Researcher: This site is mostly loops, with exposed rings and hydrophobic side chains among charges and backbone groups, so a binder has to cover greasy patches while satisfying their polar neighbors. The target is a 1,2-dihydroxy-3-keto-5-methylthiopentene dioxygenase homolog from Ascarididae.

Its sequence is: MHAWQMERYACGDRRLPHHVFPPKILTPDQLHTLTGVVYYKVDIDDPNALKKRLSKVKSERNVSSSDIFQINSSFPDFEQKLEELYEPVVKDEDSVYLIMEGSAYYDVEKEEDDWIRINVEKGDLLVIPKGLPHRFTVTPKVHVFKNSSFTEKQ

The starting minibinder, of 87 residues, is: SRAPIRIKEINQRKEGDDLFVAVYFIMDGELYEMLFKLDLNGSDGLDNATLEVRVLNEGEASELIKNPDPELVERVLEKAREIVRAQ

Co-folded model of the target and the binder:
């Protein structure tokens, strides 16, 4: 997982990194301090480690249901879906994402028009707090992206 | 022979006497990000440039190239200078 300050008012291809100059790379602790976003590294190829981490996150966040999301660059509606997913959303509950395949950007708006770009890949688990505007796109070369998302129980 | 470069996108932002340029280019099927800070009052700008070069990989966020090939840097910087001169 890598996070960085985005160039303010970035234009052009949304799937480019758009680092601010000089690049400002954020550690997981800095990301959490600035935005409230929480990150966990999960070894999804180790079934016991995966079950243990998911059980803890589900308990701490009171989440239980999961959905699988997948997008593929060979699908006819790929670009349309990416446009829809780039519209910022604000949720009334925490958003929990576990990355299963590929790589993507989750952007969070720490202040108006001031975005932090979070690059996630296989084995990254991300918690975006409720009330924090966020948006999604994939990295430039991705062919397939897949995540599991978890929603609040009841 | 040296690999051809295809410019994908060039973004720039002026801030006081500084020009910040991001060049996105494709070489050997790989996408790169090269970032420059150019001094608008300088005769060249290269001596005052802060340089970051990244390879954008599927399955990995990006990889910082700490010691990029100086010939590649010059090729990319010349394209950035052409844009500055066209201002």
């Amino acid at each position: 997982m890598h996070a960085w300050q985005m160039e303010r008012y970035a234009c052009g291809d949304r799937r480019l990194p758009h680092h601010v100059f000089p690049p400002k790379i954020l550690t997981p602790d800095q990301l959490h301090t600035l935005t409230g976003v929480v990150y966990y590294k999960v070894d999804i190829d180790d079934p016991n480690a995966l079950k243990k981490r998911l059980s803890k996150v589900k308990s701490e966040r009171n989440v239980s249901s999961s959905d699988i999301f997948q997008i593929n660059s060979s699908f006819p509606d790929f670009e349309q879906k990416l446009e829809e997913l780039y519209e910022p959303v604000v949720k009334d509950e925490d958003s929990v994402y576990l990355i299963m395949e590929g790589s993507a950007y989750y952007d969070v708006e720490k202040e108006e028009d001031d975005w932090i770009r979070i690059n996630v890949e296989k084995g990254d688990l991300l918690v975006i707090p409720k009330g924090l505007p966020h948006r999604f796109t994939v990295t430039p070369k991705v062919h397939v992206f897949k995540n599991s998302s978890f929603t609040e129980k009841q | 022979s040296r690999a051809p470069i295809r410019i994908k996108e060039i973004n720039q932002r002026k801030e006081g006497d500084d020009l910040f340029v991001a060049v996105y280019f494709i070489m050997d099927g790989e996408l790169y990000e090269m970032l420059f800070k150019l001094d608008l009052n300088g005769s060249d700008g290269l001596d005052n440039a802060t340089l970051e070069v990244r390879v954008l990989n599927e399955g990995e966020a990006s990889e910082l190239i700490k010691n990029p090939d100086p010939e590649l840097v010059e090729r990319v910087l010349e394209k950035a200078r052409e844009i500055v001169r066209a201002q």

Modeller: All structures and binding effects here are predictions, not measurements, and may be mistaken. Each round is compared with the parent sequence, meaning the best design so far.

Researcher: What does the mutation A61S do?

Modeller: Predicted affinity is about unchanged. In a binder loop, Ala61 rests against the target's His2 and Asn119. Serine adds a hydrogen bond to His2 but gives up Asn119, perhaps an even trade. Alanine stays.

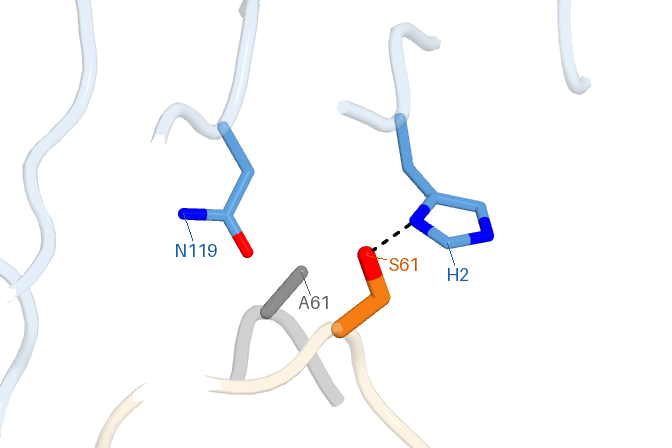
A61S, with the old side chain in gray, the new one in orange, and target His2 and Asn119 in blue. Each close-up shows one of several predicted models, with close polar atoms joined by dashes; the text goes by what most predictions agree on, which may be fewer bonds.

Researcher: And E9L+L35D+E60A?

Modeller: That is predicted to weaken binding greatly, leaving no reliable placement of the binder. In the parent sequence, Glu9 on strand 1 hydrogen-bonds to the target's Asp13 backbone, Leu35 on strand 3 covers target Phe21 and Pro23, and loop residue Glu60 only grazes the site. Losing that bond or putting a carboxylate against nonpolar rings could each be costly.

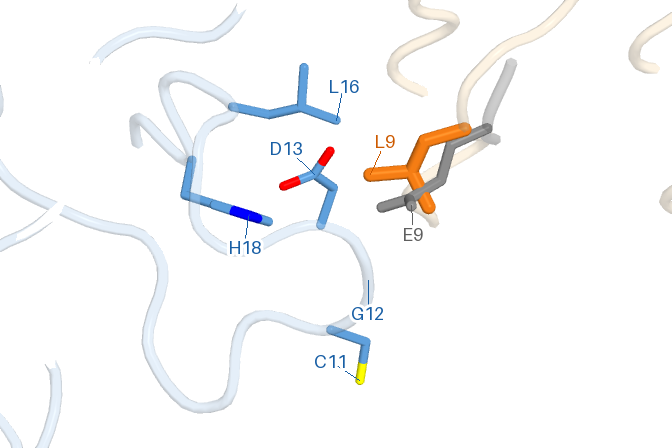
E9L beside target Gly12, Asp13 and Leu16.

Researcher: How about N11V+F20R+Y24L?

Modeller: It is far less likely to bind, by the model, and has no dependable pose. The binder's Asn11 hardly reaches the target, but on strand 2, Phe20 meets target Phe21, while Tyr24 lies against target Leu16 and Pro17 and hydrogen-bonds to the His18 backbone. Removing both aromatic rings is a plausible cause, though no mutation is isolated.

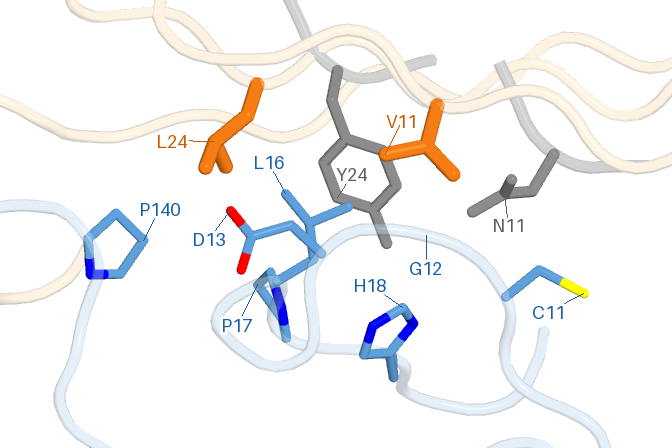
Y24L and N11V near target Cys11, Leu16, Pro17 and His18.

Researcher: What happens with R13Y+T50G?

Modeller: Predicted affinity decreases sharply, and no convincing complex emerges. Binder Arg13, on strand 1, forms a salt bridge with target Glu7 that tyrosine cannot replace. Thr50 has no lasting target contact, but glycine there might loosen the binder's strand 4.

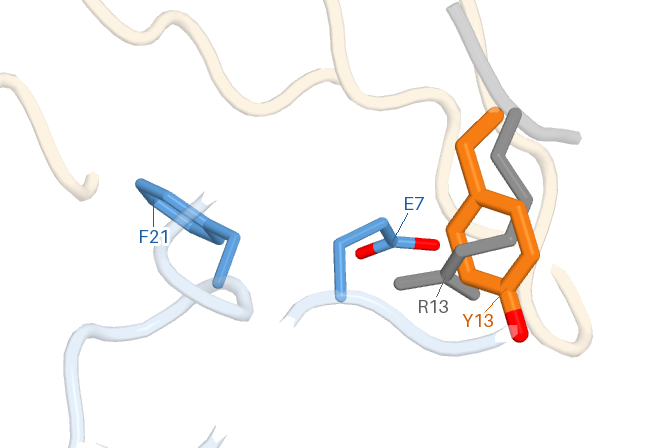
R13Y laid onto the earlier design's pose, with target Glu7 and Phe21.

Researcher: What about N57L+G59W?

Modeller: The pair is predicted to strengthen binding greatly, and becomes the parent sequence. Asn57 on strand 4 and Gly59 in the following loop offer the target almost nothing. Leucine now reaches target His19 and Pro23, while tryptophan lies against Pro17, Thr139, Pro140 and Lys141 and hydrogen-bonds to Tyr105. Burying more nonpolar surface probably helps, but the pose also shifts, bringing binder Val53 onto target Phe21, so the credit cannot be divided.

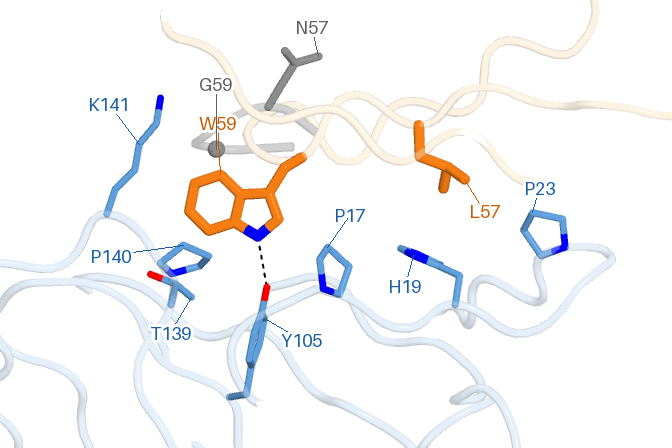
G59W and N57L, with the old binder laid onto the new pose, near target Pro17, His19, Pro23 and Tyr105.

Researcher: How does Y24N fare?

Modeller: It is computed to be highly unfavorable, with no trustworthy pose. Binder Tyr24 covers target Leu16 and Pro17 and now hydrogen-bonds to both the backbone and side chain of His18. Asparagine is polar too, but probably too short to do either job.

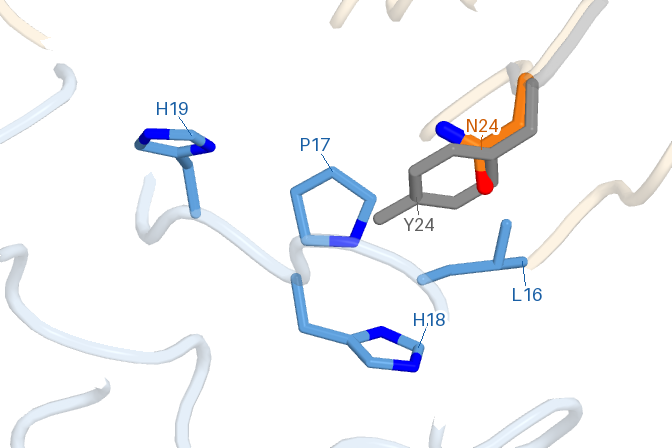
Y24N laid onto the earlier design's pose, with target Leu16, Pro17 and His18.

Researcher: And E33N?

Modeller: Predicted affinity decreases steeply, and the binder's placement becomes uncertain. From strand 3, Glu33 hydrogen-bonds to the backbone of target His18 and His19, and to the His19 side chain. A carboxylate can accept several bonds at once, an arrangement the shorter, neutral asparagine presumably cannot reproduce.

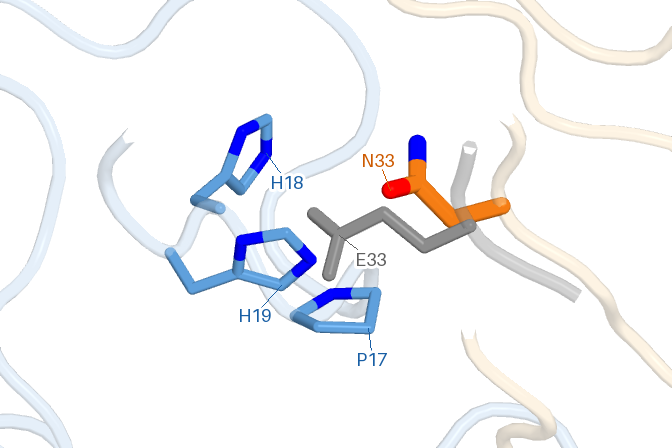
E33N beside target Pro17, His18 and His19.

Researcher: What comes of E9M+L57S+W59M?

Modeller: By the model, this variant is much less likely to bind, and it finds no clear pose. Methionine lacks the carboxylate that binder Glu9 offers the target's Asp13 backbone. Serine has less surface than Leu57 for target His19 and Pro23, and Met59 cannot donate tryptophan's hydrogen bond to target Tyr105. Any of these might contribute.

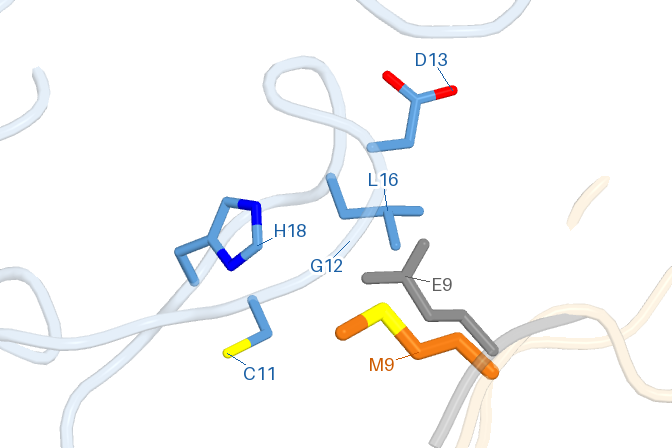
E9M near target Gly12, Asp13 and Leu16.

Researcher: What does V53E do?

Modeller: It is computed to be favorable and is carried forward. At this strand 4 position, both valine and glutamate lean on target Phe21, and binder Leu35 gains a contact with target His19. Those small differences do not clearly explain the gain.

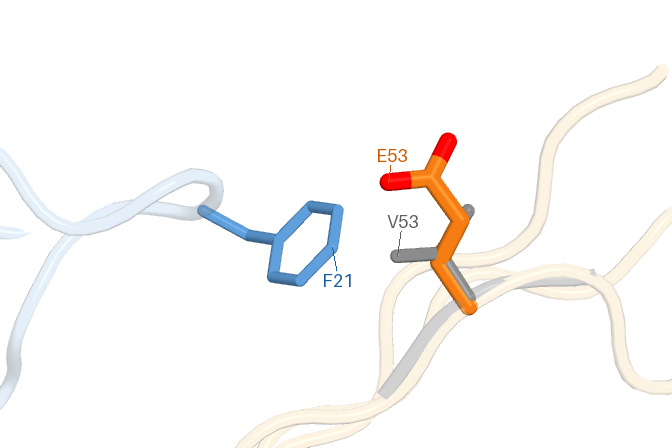
V53E beside target Phe21.

Researcher: And E60Y?

Modeller: Predicted affinity holds about level, so glutamate stays. Binder Glu60 only brushes target Lys141, whereas tyrosine settles against it. Meanwhile binder Leu35 loses target His19, possibly offsetting the new contact.

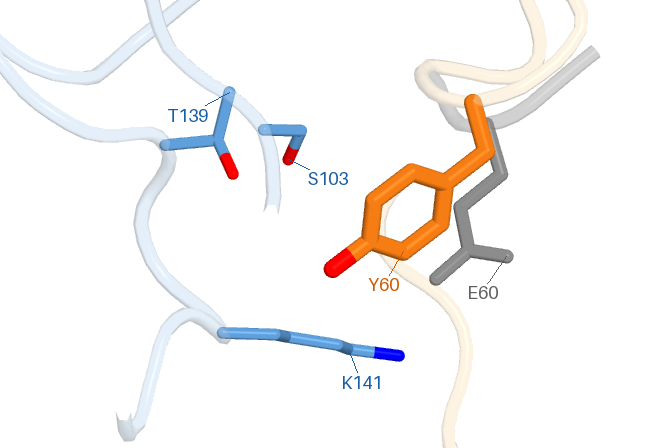
E60Y near target Ser103, Thr139 and Lys141.

Researcher: What does E33N do in this parent sequence?

Modeller: Again it is predicted to weaken binding severely, with no reliable pose. Binder Glu33 makes the same bonds to target His18 and His19 as before, and having Glu53 apparently does not compensate for disturbing them.

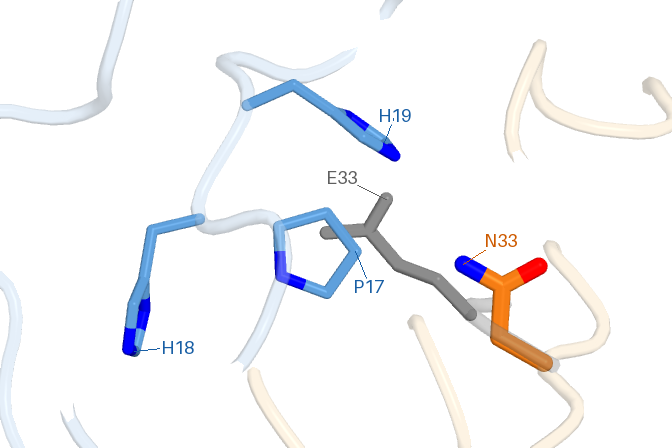
E33N with target Pro17, His18 and His19.

Researcher: And E33R?

Modeller: That is computed to be strongly unfavorable too, leaving the complex ill-defined. Arginine has ample length, but donates hydrogen bonds where glutamate accepts them. Together with asparagine, it suggests that the target's His18 and His19 call for both reach and an acceptor.

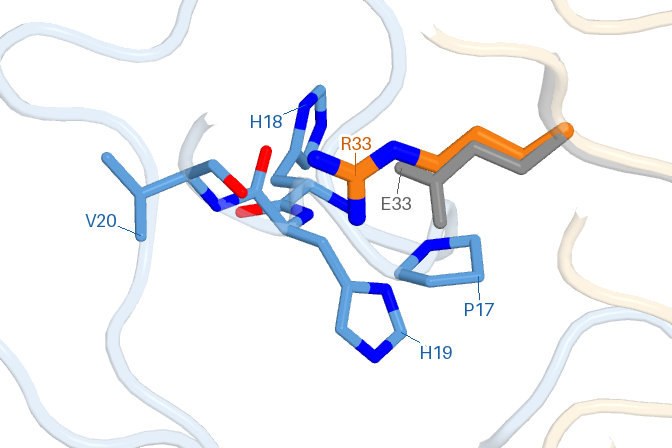
E33R laid onto the earlier design's pose, with target Pro17, His18, His19 and Val20.

Researcher: How does the round with F20Y+L57F+W59G go?

Modeller: Predicted affinity increases, and this becomes the parent sequence. Binder Tyr20 keeps the contact with target Phe21, while Phe57 holds target His19 and Pro23 and extends to Ile25. Gly59 surrenders nearly all of tryptophan's contacts, but neighboring Glu60 now hydrogen-bonds to target Thr139 and, through its own backbone, to Tyr105. Contacts elsewhere with target His2, His19 and Phe21 disappear. Glycine may let the loop resettle, though these mutations are not separated. Evidently the tryptophan is replaceable in this combination.

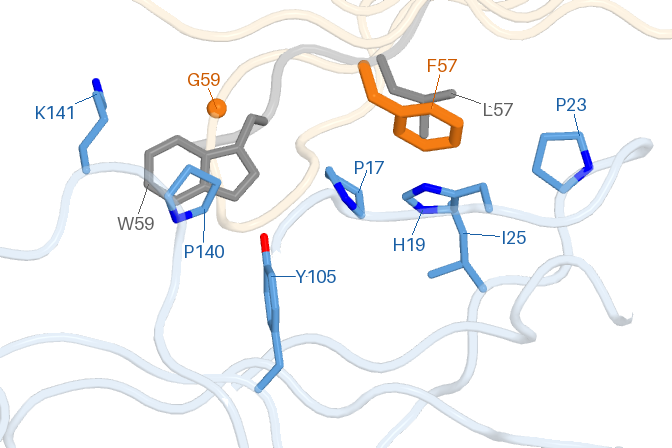
W59G and L57F near target Pro17, His19, Pro23, Ile25 and Tyr105.

Researcher: What about L31K?

Modeller: The design becomes far less likely to bind, by the model, with no credible pose. Leu31, on the binder's strand 3, nestles against target Leu16 and Pro140. Lysine would bring a charge into that nonpolar patch, probably at a heavy cost in lost hydration.

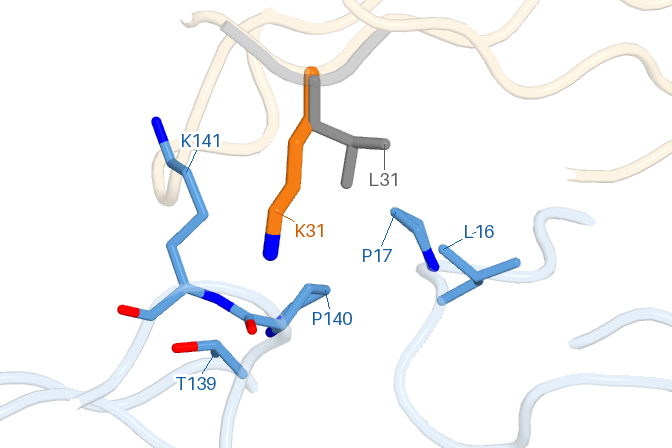
L31K laid onto the earlier design's pose, with target Leu16, Pro17 and Pro140.

Researcher: And R2K+K8L+A61G?

Modeller: The set is computed to be roughly neutral and is not kept. Binder position 2 has no steady partner either way. Leu8 drops lysine's contact with target Leu16, and Gly61 only skims target His2, where alanine sits against it. These contacts seem dispensable.

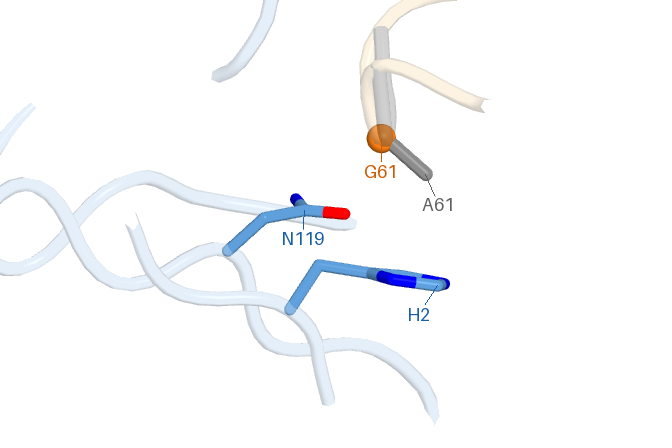
A61G beside target His2 and Asn119.

Researcher: What happens with R13Y+E60M+S62T?

Modeller: Together they are predicted to weaken binding greatly, and no settled pose remains. Tyrosine again removes the salt bridge to target Glu7. In the binder loop, methionine cannot reproduce Glu60's side-chain bonds to target Thr139 and the Lys141 backbone, and threonine adds bulk where Ser62 meets target Trp4. The polar losses are plausible causes, but neither is isolated.

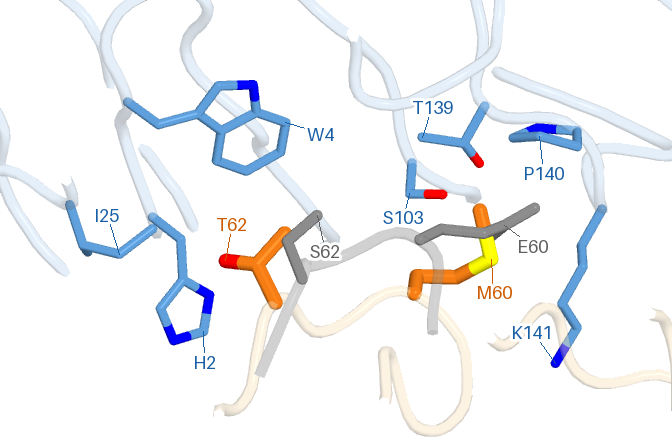
E60M and S62T near target Trp4, Thr139 and Lys141.

Researcher: How about K8R+E60Q?

Modeller: There is little change in predicted affinity, and the parent sequence stands. On strand 1, Arg8 keeps target Leu16 and adds a salt bridge to Asp13, without evident benefit. Binder Gln60 preserves all of glutamate's contacts, suggesting that hydrogen bonding matters more there than charge.

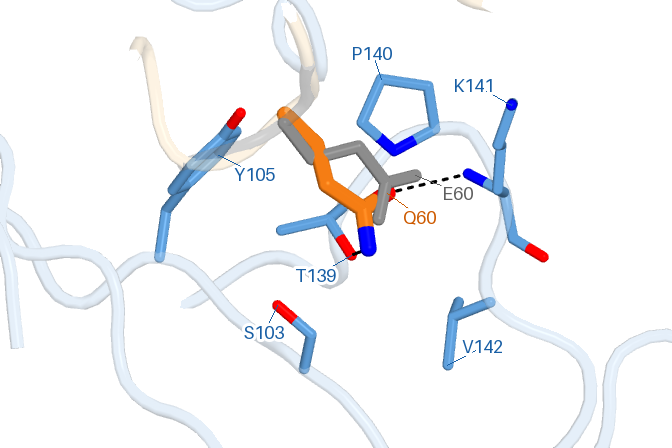
E60Q with target Tyr105, Thr139, Pro140 and Lys141.

Researcher: And N11H+E60P?

Modeller: This pair is computed to be very unfavorable. Histidine loses binder Asn11's hydrogen bond to the target's Cys11 backbone. Proline, lacking both a backbone NH and a polar side chain, loses Glu60's bonds to target Tyr105, Thr139 and Lys141. The pose shifts, and binder Tyr24 lets go of the target's His18 backbone. New contacts with target Phe21 and Pro22 apparently cannot make up the difference.

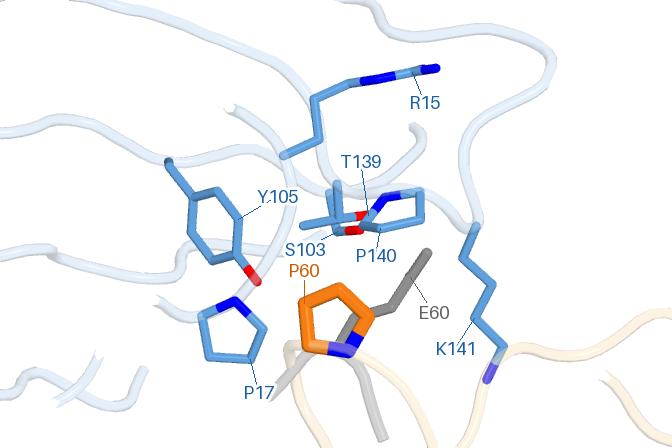
E60P near target Tyr105, Thr139, Pro140 and Lys141.

Researcher: Which design comes out best overall?

Modeller: The one from the F20Y+L57F+W59G round, predicted to bind far more strongly than the start. With position 59 back to glycine, its net mutations are F20Y+V53E+N57F.

Its sequence is: SRAPIRIKEINQRKEGDDLYVAVYFIMDGELYEMLFKLDLNGSDGLDNATLEERVLFEGEASELIKNPDPELVERVLEKAREIVRAQ

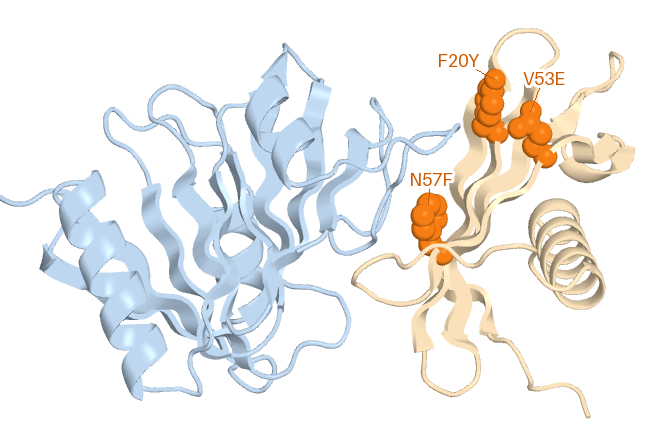
The whole final complex, with the target pale blue, the binder pale orange, and side chains that differ from the start as orange spheres.

Researcher: So what does this target want from a binder?

Modeller: The predictions favor strands that pair hydrophobic cover with hydrogen bonds to the target's loop backbone. Single mutations give the clearest case for binder Tyr24 across target Leu16, Pro17 and His18, Glu33 at target His18 and His19, and nonpolar Leu31 against target Leu16 and Pro140. They also favor glutamate over valine at binder position 53, for unclear reasons.

Combined mutations suggest, less firmly, a large hydrophobic residue at binder position 57 for target His19 and Pro23, an aromatic at 20 and leucine at 35 for target Phe21, and glutamate or glutamine at 60, beside Gly59, for target Thr139 and Lys141. They also support keeping the polar contacts of binder Glu9, Asn11 and Arg13, while positions 2, 8 and 61 look tolerant. The changes to avoid, by the model, are shrinking the binder's Tyr24, shortening Glu33 or reversing its charge, and putting a charge in place of Leu31.